A tyrosine one residue from the C-terminus stands out in this site on the YchJ-like middle NTF2-like domain-containing protein from Oxalobacter. The starting design, a helical 63-residue minibinder, packed against it and laid its fourth helix across neighboring aromatic and aliphatic side chains. All structures and binding outcomes here were computed, not measured.

Target sequence: MSKTEQKACPCGNPSYADCCQPYLEGKARPPDAVSLMRSRYTAYVLENEEYLRLTWAEENRPSGVIIEKKQPTKWIGLKILRDQEHEDRATVEFIASYKVNGRMQKLHEISRFVKEGSEWVYFDGTYF

Starting binder: QPRKLSAEEYYQEALAIIREERGDNPEAQEELLEIYEKDPKRLSGSSILYHQIINMLLYKYPQ

Predicted starting complex, target first:
């Protein structure tokens, strides 16, 4: 308990322990698509490939490498622009900022999410 | 509007970026082709994976 560090969540929320950490540790599942999206971003920041695979819709899951460790991305921030959720489907539109080779970059995606059973998973995305 | 591309279209865009940044670097192009052929969903599955692959290839083949 006292060794729990109070640090910001990589996804931008104030407390990692109260935001993404339970999801990445398998102690709870994200209750909605936005929480899942935030936890997947955090998994990219922390290079947690297992979590990314577990939360990827099976039919769209890449079979090989998900995290490129030879050239790590320095993630700078996440901004969620909008989201929609209806029954077992959802979308989340976001901008993620990162730095690579000394240059700031942004990616802008609309991610689709679906339920497999009772759990939200990432389905695919389209980008700008 | 965002556009939904096929895996082959993502491969061609990635190839064009690598050519622009590194010229005719056959090792980089061969590795990109191998990624596309082995697991095209690494290019078409999310924008995060797509950008990671491009950035890794540009770092690995710096010419």
């Amino acid at each position: 308990m006292s060794k729990t560090e109070q640090k910001a969540c990589p996804c931008g929320n104030p407390s990692y322990a109260d935001c993404c950490q339970p999801y990445l540790e398998g102690k709870a599942r994200p209750p909605d698509a936005v929480s899942l999206m935030r936890s997947r971003y955090t998994a990219y920041v922390l290079e947690n490939e297992e979590y990314l695979r577990l939360t990827w819709a099976e039919e769209n899951r890449p079979s090989g490498v998900i995290i490129e460790k030879k050239q790590p991305t320095k993630w700078i921030g996440l901004k969620i622009l909008r989201d929609q959720e209806h029954e077992d489907r959802a979308t989340v539109e976001f901008i993620a900022s990162y730095k690579v080779n000394g240059r700031m970059q942004k990616l802008h995606e609309i991610s689709r999410f679906v339920k497999e059973g009772s759990e939200w998973v990432y389905f695919d995305g389209t980008y700008f | 509007q965002p556009r939904k591309l096929s895996a082959e279209e993502y491969y061609q865009e990635a190839l064009a970026i690598i050519r622009e940044e590194r010229g005719d670097n056959p090792e980089a192009q061969e590795e990109l082709l191998e990624i596309y052929e082995k697991d095209p969903k690494r290019l078409s599955g999310s924008s995060i994976l797509y950008h990671q692959i491009i950035n890794m290839l540009l770092y690995k083949y710096p010419q």

Each design was compared with its parent, the best design up to that point. Mutations always refer to the binder.

## Design 1: Q52K

Q52K left predicted binding about the same. In helix 4, Q52 had hydrogen-bonded to the backbone of target I66. Lysine instead laid its long chain against target Y44 and W75 and hydrogen-bonded to Q71, apparently an even trade. The starting design remained the parent.

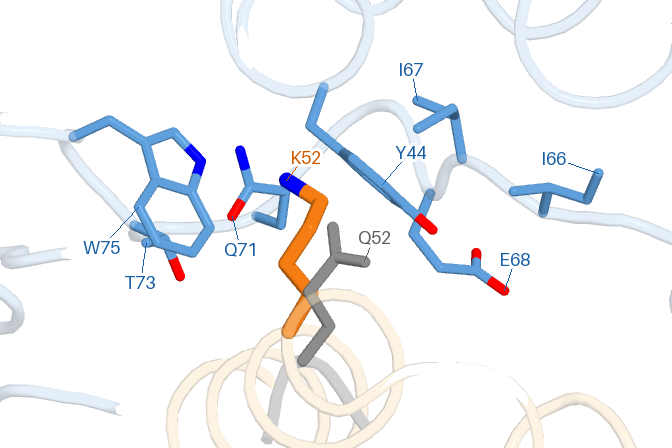
Q52K near target Y44, I66, Q71 and W75, with the old side chain gray, the new one orange and target residues blue. The close-ups each come from a single predicted structure, whose polar contacts are dashed; only those that persist from model to model count as bonds in the text.

## Design 2: P2R+E13Q+I48V+L49I

With P2R+E13Q+I48V+L49I, the design was expected to bind much like the parent and was set aside. R2 kept only target F128 of the proline's partners, and position 13 still had no steady contact. In helix 4, V48 lost target L107, while I49 held W56 and I66 but lost Y44 and P62. Both remained hydrophobic, which may explain the tolerance.

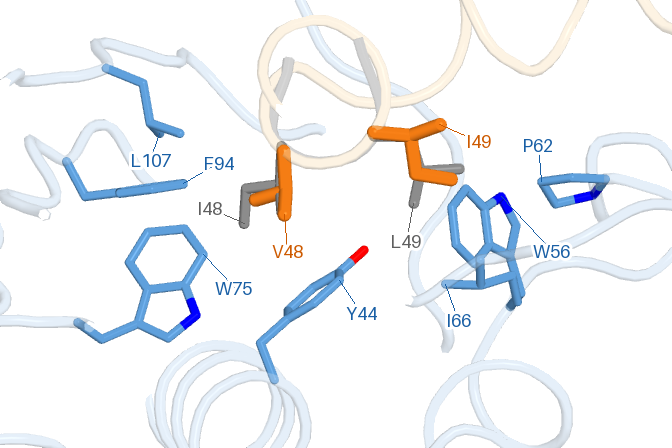
L49I and I48V among target Y44, W56, I66, W75 and L107.

## Design 3: I48T

I48T made no appreciable difference to expected binding and was not kept. Threonine lost target L107 but still packed against Y44 and W75, suggesting that a smaller branched side chain could cover this aromatic pair adequately.

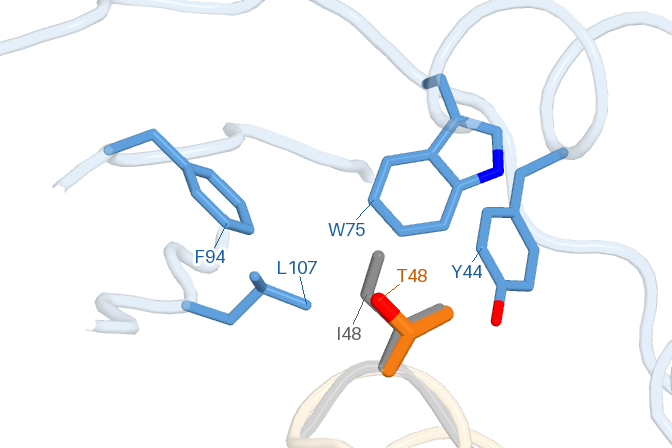
I48T with target Y44, W75, F94 and L107.

## Design 4: G45N

G45N was expected to be a much stronger binder and became the parent. The glycine, in helix 3, had offered only a backbone hydrogen bond to target Y122. Asparagine kept it, packed against D124, and added backbone hydrogen bonds to G125 and Y127. Binder H51 also engaged target Y98, although binder K4 lost its salt bridge to D124. A closer fit to the target's last strand probably accounted for the gain.

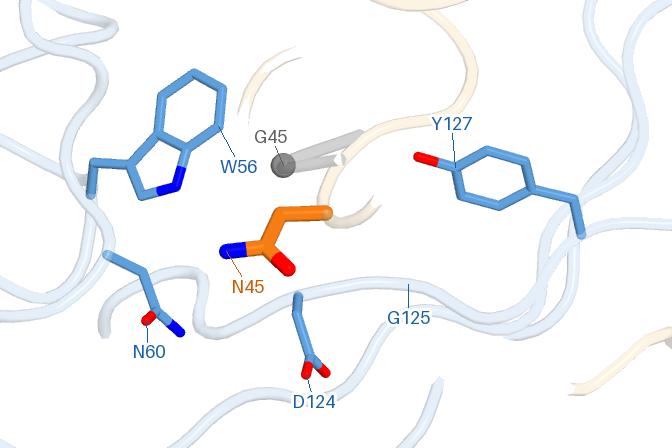
G45N beside target D124, G125 and Y127.

## Design 5: Q52M

A stronger binder was predicted for Q52M, which was carried forward with G45N. Methionine gave up the hydrogen bond to target I66, packed among Y44, I67, Q71 and W75, and bonded to Q71 through its backbone. Binder R42 gained a salt bridge to target E68. Lysine had reached the same aromatic rings in the earlier parent without benefit, so a flexible chain with no charge to bury may have suited them better.

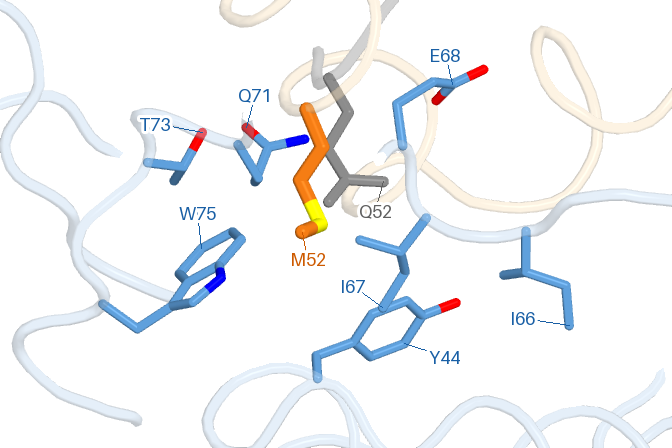
Q52M among target Y44, I67, Q71 and W75.

## Design 6: S44I+N45Y+S47L+N55I

S44I+N45Y+S47L+N55I was expected to be a much weaker binder. Positions 44, 45 and 47 all lost their backbone hydrogen bonds to target Y127, and L47 lacked the serine's side-chain bond to E109. I55 lost the asparagine's bond to target T73. Bulkier side chains may have disturbed these polar contacts, but no single mutation could be blamed.

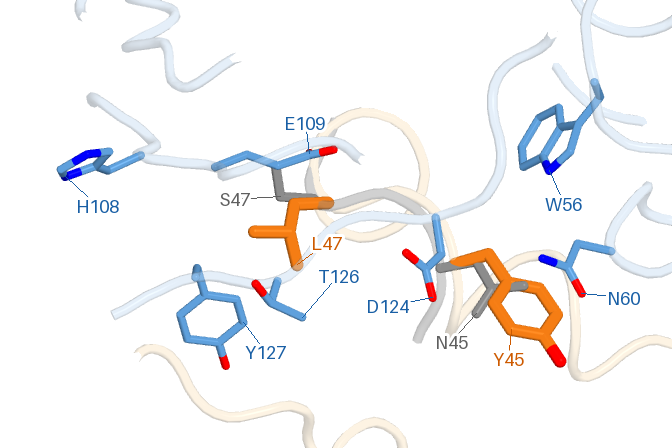
N45Y and S47L near target N60, E109, D124 and Y127.

## Design 7: P2Y+K41S+S44Y+M56E

Predicted binding fell sharply with P2Y+K41S+S44Y+M56E. Y2 hydrogen-bonded to target T126 but left F128. In helix 3, S41 lost the bonds to target E59 and N60, and the tyrosine at binder position 44 only grazed Y127. E56 gained a bond to target Q71 but placed a negative charge beside E68. Their separate effects were unresolved.

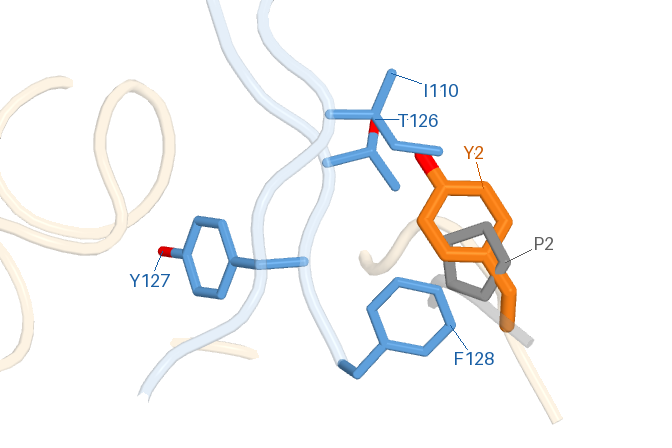
P2Y beside target I110, T126 and F128.

## Design 8: M56F

M56F was expected to be neither a stronger nor a weaker binder, and methionine stayed. Both side chains packed against target E68, in a polar loop that seemed to offer an aromatic ring nothing extra.

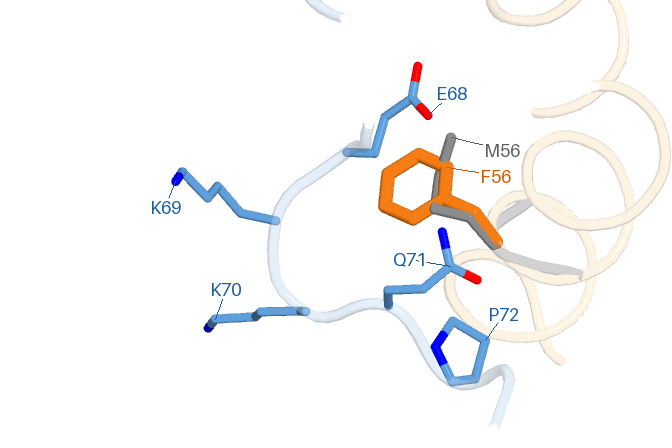
M56F along the target loop from E68 to P72.

## Design 9: S44R+S46T+L49R+M52F

For S44R+S46T+L49R+M52F, the expectation was a far weaker binder. The model could not place it reliably, so its contacts could not be read. In the parent, S44 and S46 had bonded to target Y127, while L49 and M52 had covered Y44 and its hydrophobic neighbors. Added charge and bulk there were plausible causes.

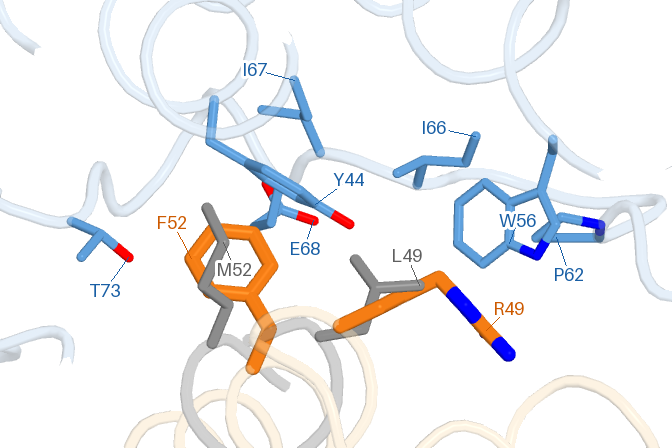
M52F and L49R near target Y44, W56, I66 and I67.

## Design 10: D39Y+K41L+N45Y+M52L

D39Y+K41L+N45Y+M52L was expected to be a weaker binder. Y39 and L41 lost hydrogen bonds to the target's E59–S63 stretch. Y45 kept its backbone bonds but packed on target N60 instead of D124, and L52 exchanged I67 for T73. The loss could not be assigned to any one of these.

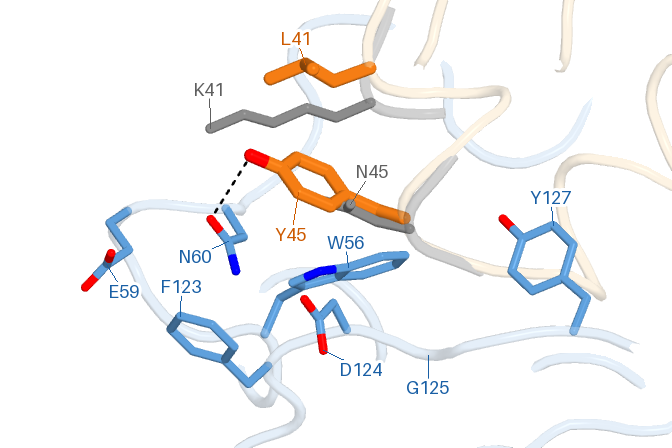
N45Y and K41L near target E59, N60, D124 and G125.

## Design 11: I35L

Expected binding held steady with I35L, and the parent stayed. Either isomer, in helix 2, only brushed target E68, leaving little for a change of shape to affect.

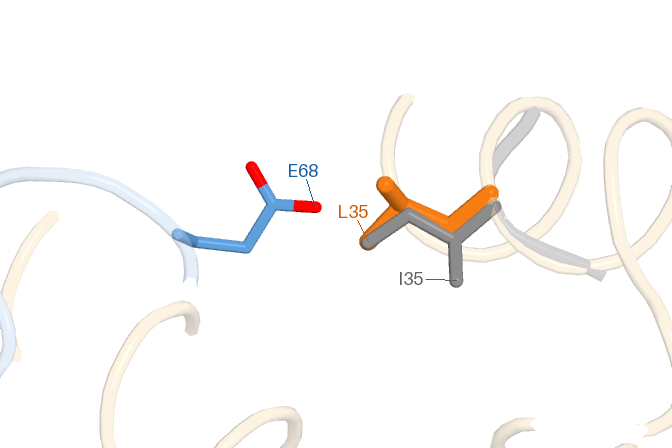
I35L near target E68.

## Design 12: K41H

K41H was predicted to bind about as well as the parent and was not adopted. Histidine lost the hydrogen bonds to target E59 and N60, while binder K4 regained its salt bridge to D124. The bonds from position 41 were either dispensable or compensated.

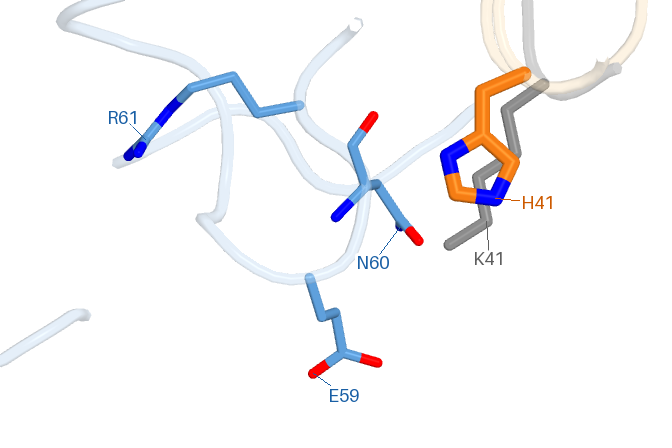
K41H beside target E59, N60 and R61.

## Design 13: L49K

A much weaker binder was expected from L49K. Leucine had packed against target Y44, W56 and I66. Lysine left both rings, hydrogen-bonding to the I66 backbone and forming a salt bridge with E68. Binder R3 and N45 also lost bonds to target Y127. The new polar contacts apparently could not replace the hydrophobic cover, which isoleucine had partly preserved.

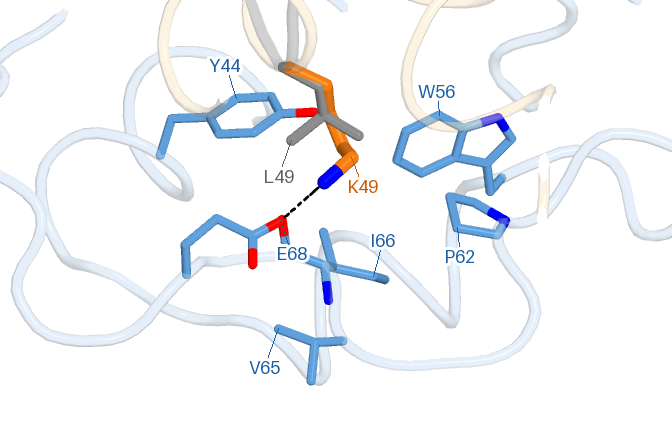
L49K among target Y44, W56, I66 and E68.

## Design 14: N55L

N55L, too, was expected to be a much weaker binder. Leucine still packed against target Y98 and V100 but could not hydrogen-bond to T73, and binder R42 and S46 lost polar contacts elsewhere. Despite its hydrophobic neighbors, this helix 4 position seemed to need the amide.

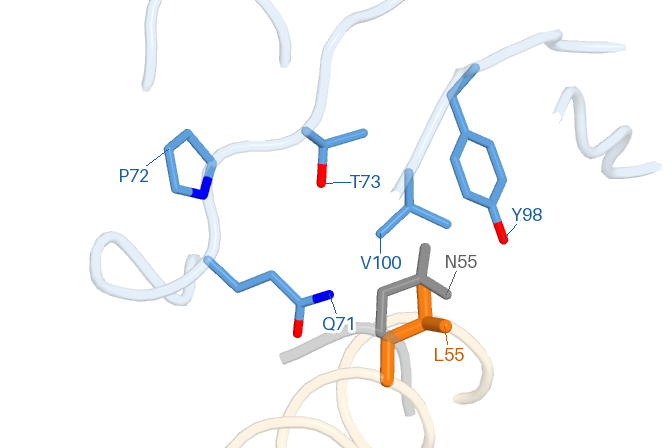
N55L near target T73, Y98 and V100.

## Design 15: Y50E

Y50E greatly weakened predicted binding. The binder's tyrosine had packed against target Y127, which glutamate scarcely reached. Binder L43, S44 and N45 all lost their backbone bonds to Y127 as well, suggesting that the ring had helped hold it against helix 3.

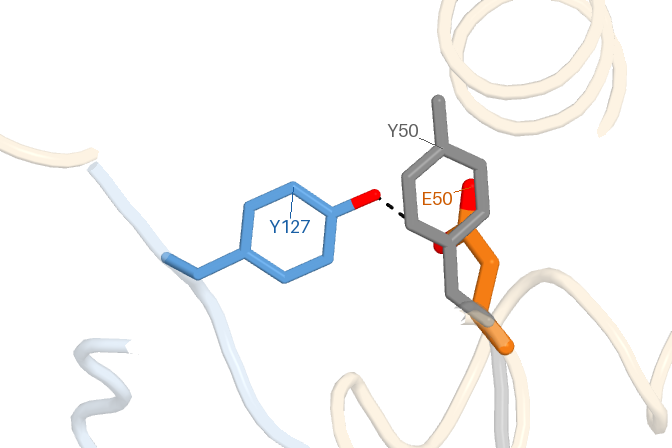
Y50E beside target Y127.

## Design 16: Q1V+Y10W+K38T+S46F

The design carrying Q1V+Y10W+K38T+S46F was expected to be a far weaker binder. Positions 1 and 38 were marginal to the interface, and W10 still packed on target Y127. The main contact change was in the loop before helix 4, where F46 reached target M37, F94 and E109 but lost the serine's bonds to Y44 and Y127. Crowding there was a possible cause, though S46F was never tested alone.

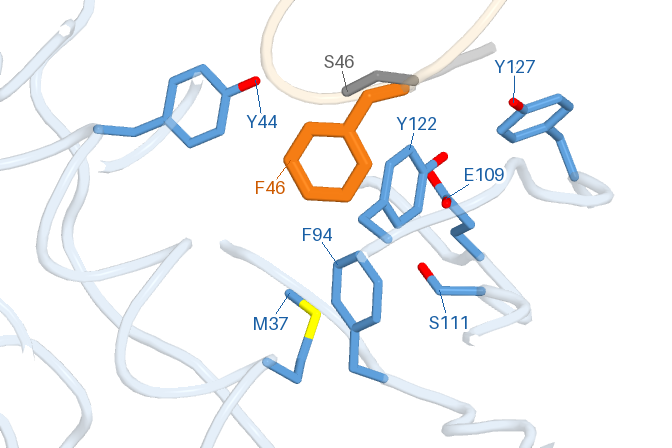
S46F among target M37, Y44, F94, E109 and Y122.

## Design 17: Y59F

With Y59F, expected binding was essentially unchanged, so tyrosine was retained. Both rings packed on target P72 from the far end of helix 4, and the hydroxyl appeared to add little.

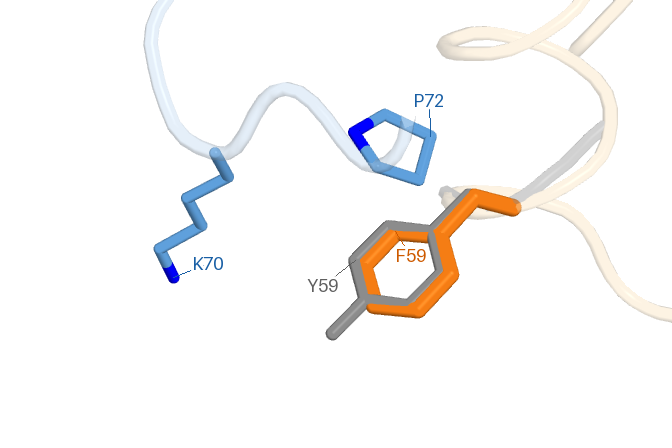
Y59F near target K70 and P72.

## Design 18: Q1Y+R42H+Y50Q+N55M

Q1Y+R42H+Y50Q+N55M gave a much weaker predicted binder. Position 1 still only grazed target F128, and H42 lost the salt bridge to E68. Q50 made little contact with target Y127, and M55 lost the bond to T73. These last two losses echoed Y50E and N55L, although their shares here were unknown.

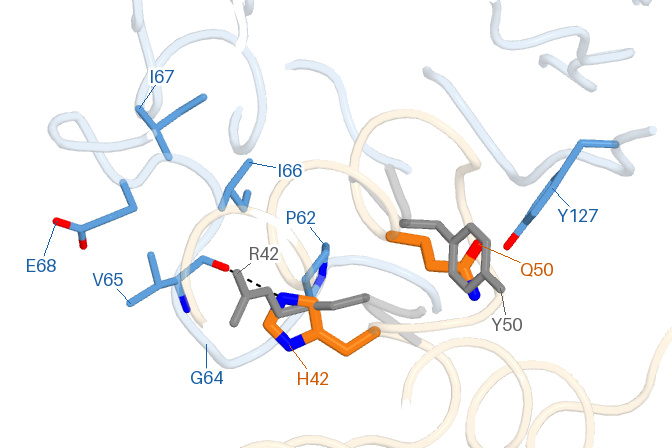
R42H and Y50Q with target V65, I66, E68 and Y127.

## Design 19: L33R+R42A+L43M+S47A

L33R+R42A+L43M+S47A was expected to be a stronger binder and was kept. Position 33 had no steady contact before or after, and M43 preserved the backbone bond to target Y127. A42 gave up all the arginine's contacts, including the E68 salt bridge. A47, in helix 4, lost the side-chain bond to target E109 and the backbone bond to Y127, but still packed on both and added L107. The contacts did not clearly explain the gain, and no mutation was isolated.

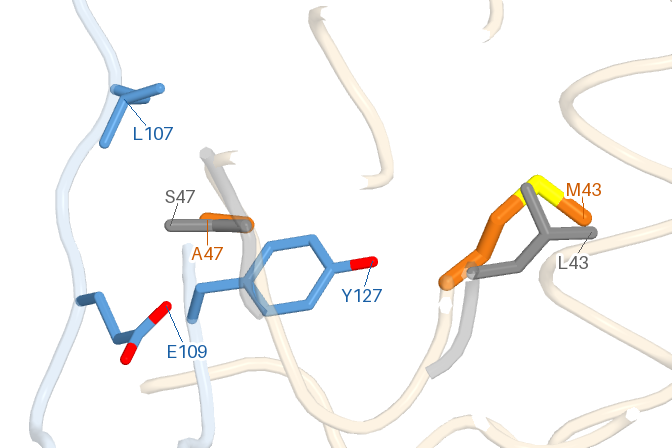
S47A and L43M near target L107, E109 and Y127.

## The resulting binder

Design 19 was the best overall, carrying L33R+R42A+L43M+G45N+S47A+Q52M. It was expected to be a much stronger binder than the starting design, and its interface was modelled with confidence.

Final binder: QPRKLSAEEYYQEALAIIREERGDNPEAQEELREIYEKDPKAMSNSAILYHMIINMLLYKYPQ

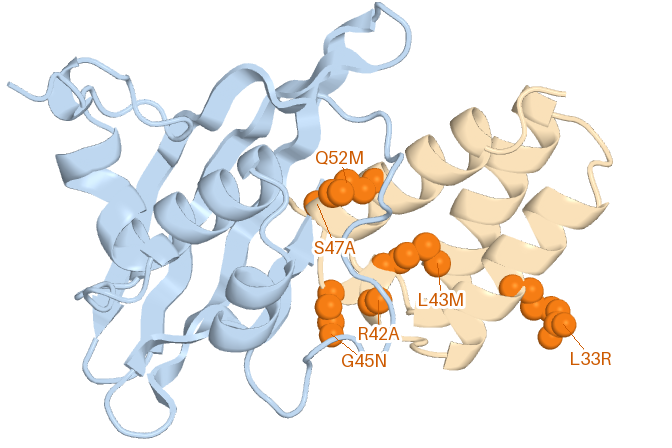
The final complex, with the target pale blue, the binder pale orange and side chains that differ from the start as orange spheres.

## What the predictions favored

The predictions favored a close fit to the target's last strand. Binder N45 bonded to target Y122 and G125 through its backbone and packed on D124, while binder Y10 and the ring of Y50 lay against Y127. Small residues at binder positions 46 and 47 were common to all the favored designs.

Over target Y44, W56 and W75, they favored uncharged side chains: an aliphatic residue at binder position 49, methionine at 52 and a branched residue at 48, where smaller ones were tolerated. Asparagine at 55 supplied a hydrogen bond to target T73. Positions 35, 41, 56 and 59 each accepted a substitution without predicted gain.

The mutations to avoid, by these predictions, were those that put a charge at 49, removed the ring at 50 or made 55 hydrophobic. Added bulk at 44 to 47, beyond G45N, was also suspect, though it was tested only in combinations.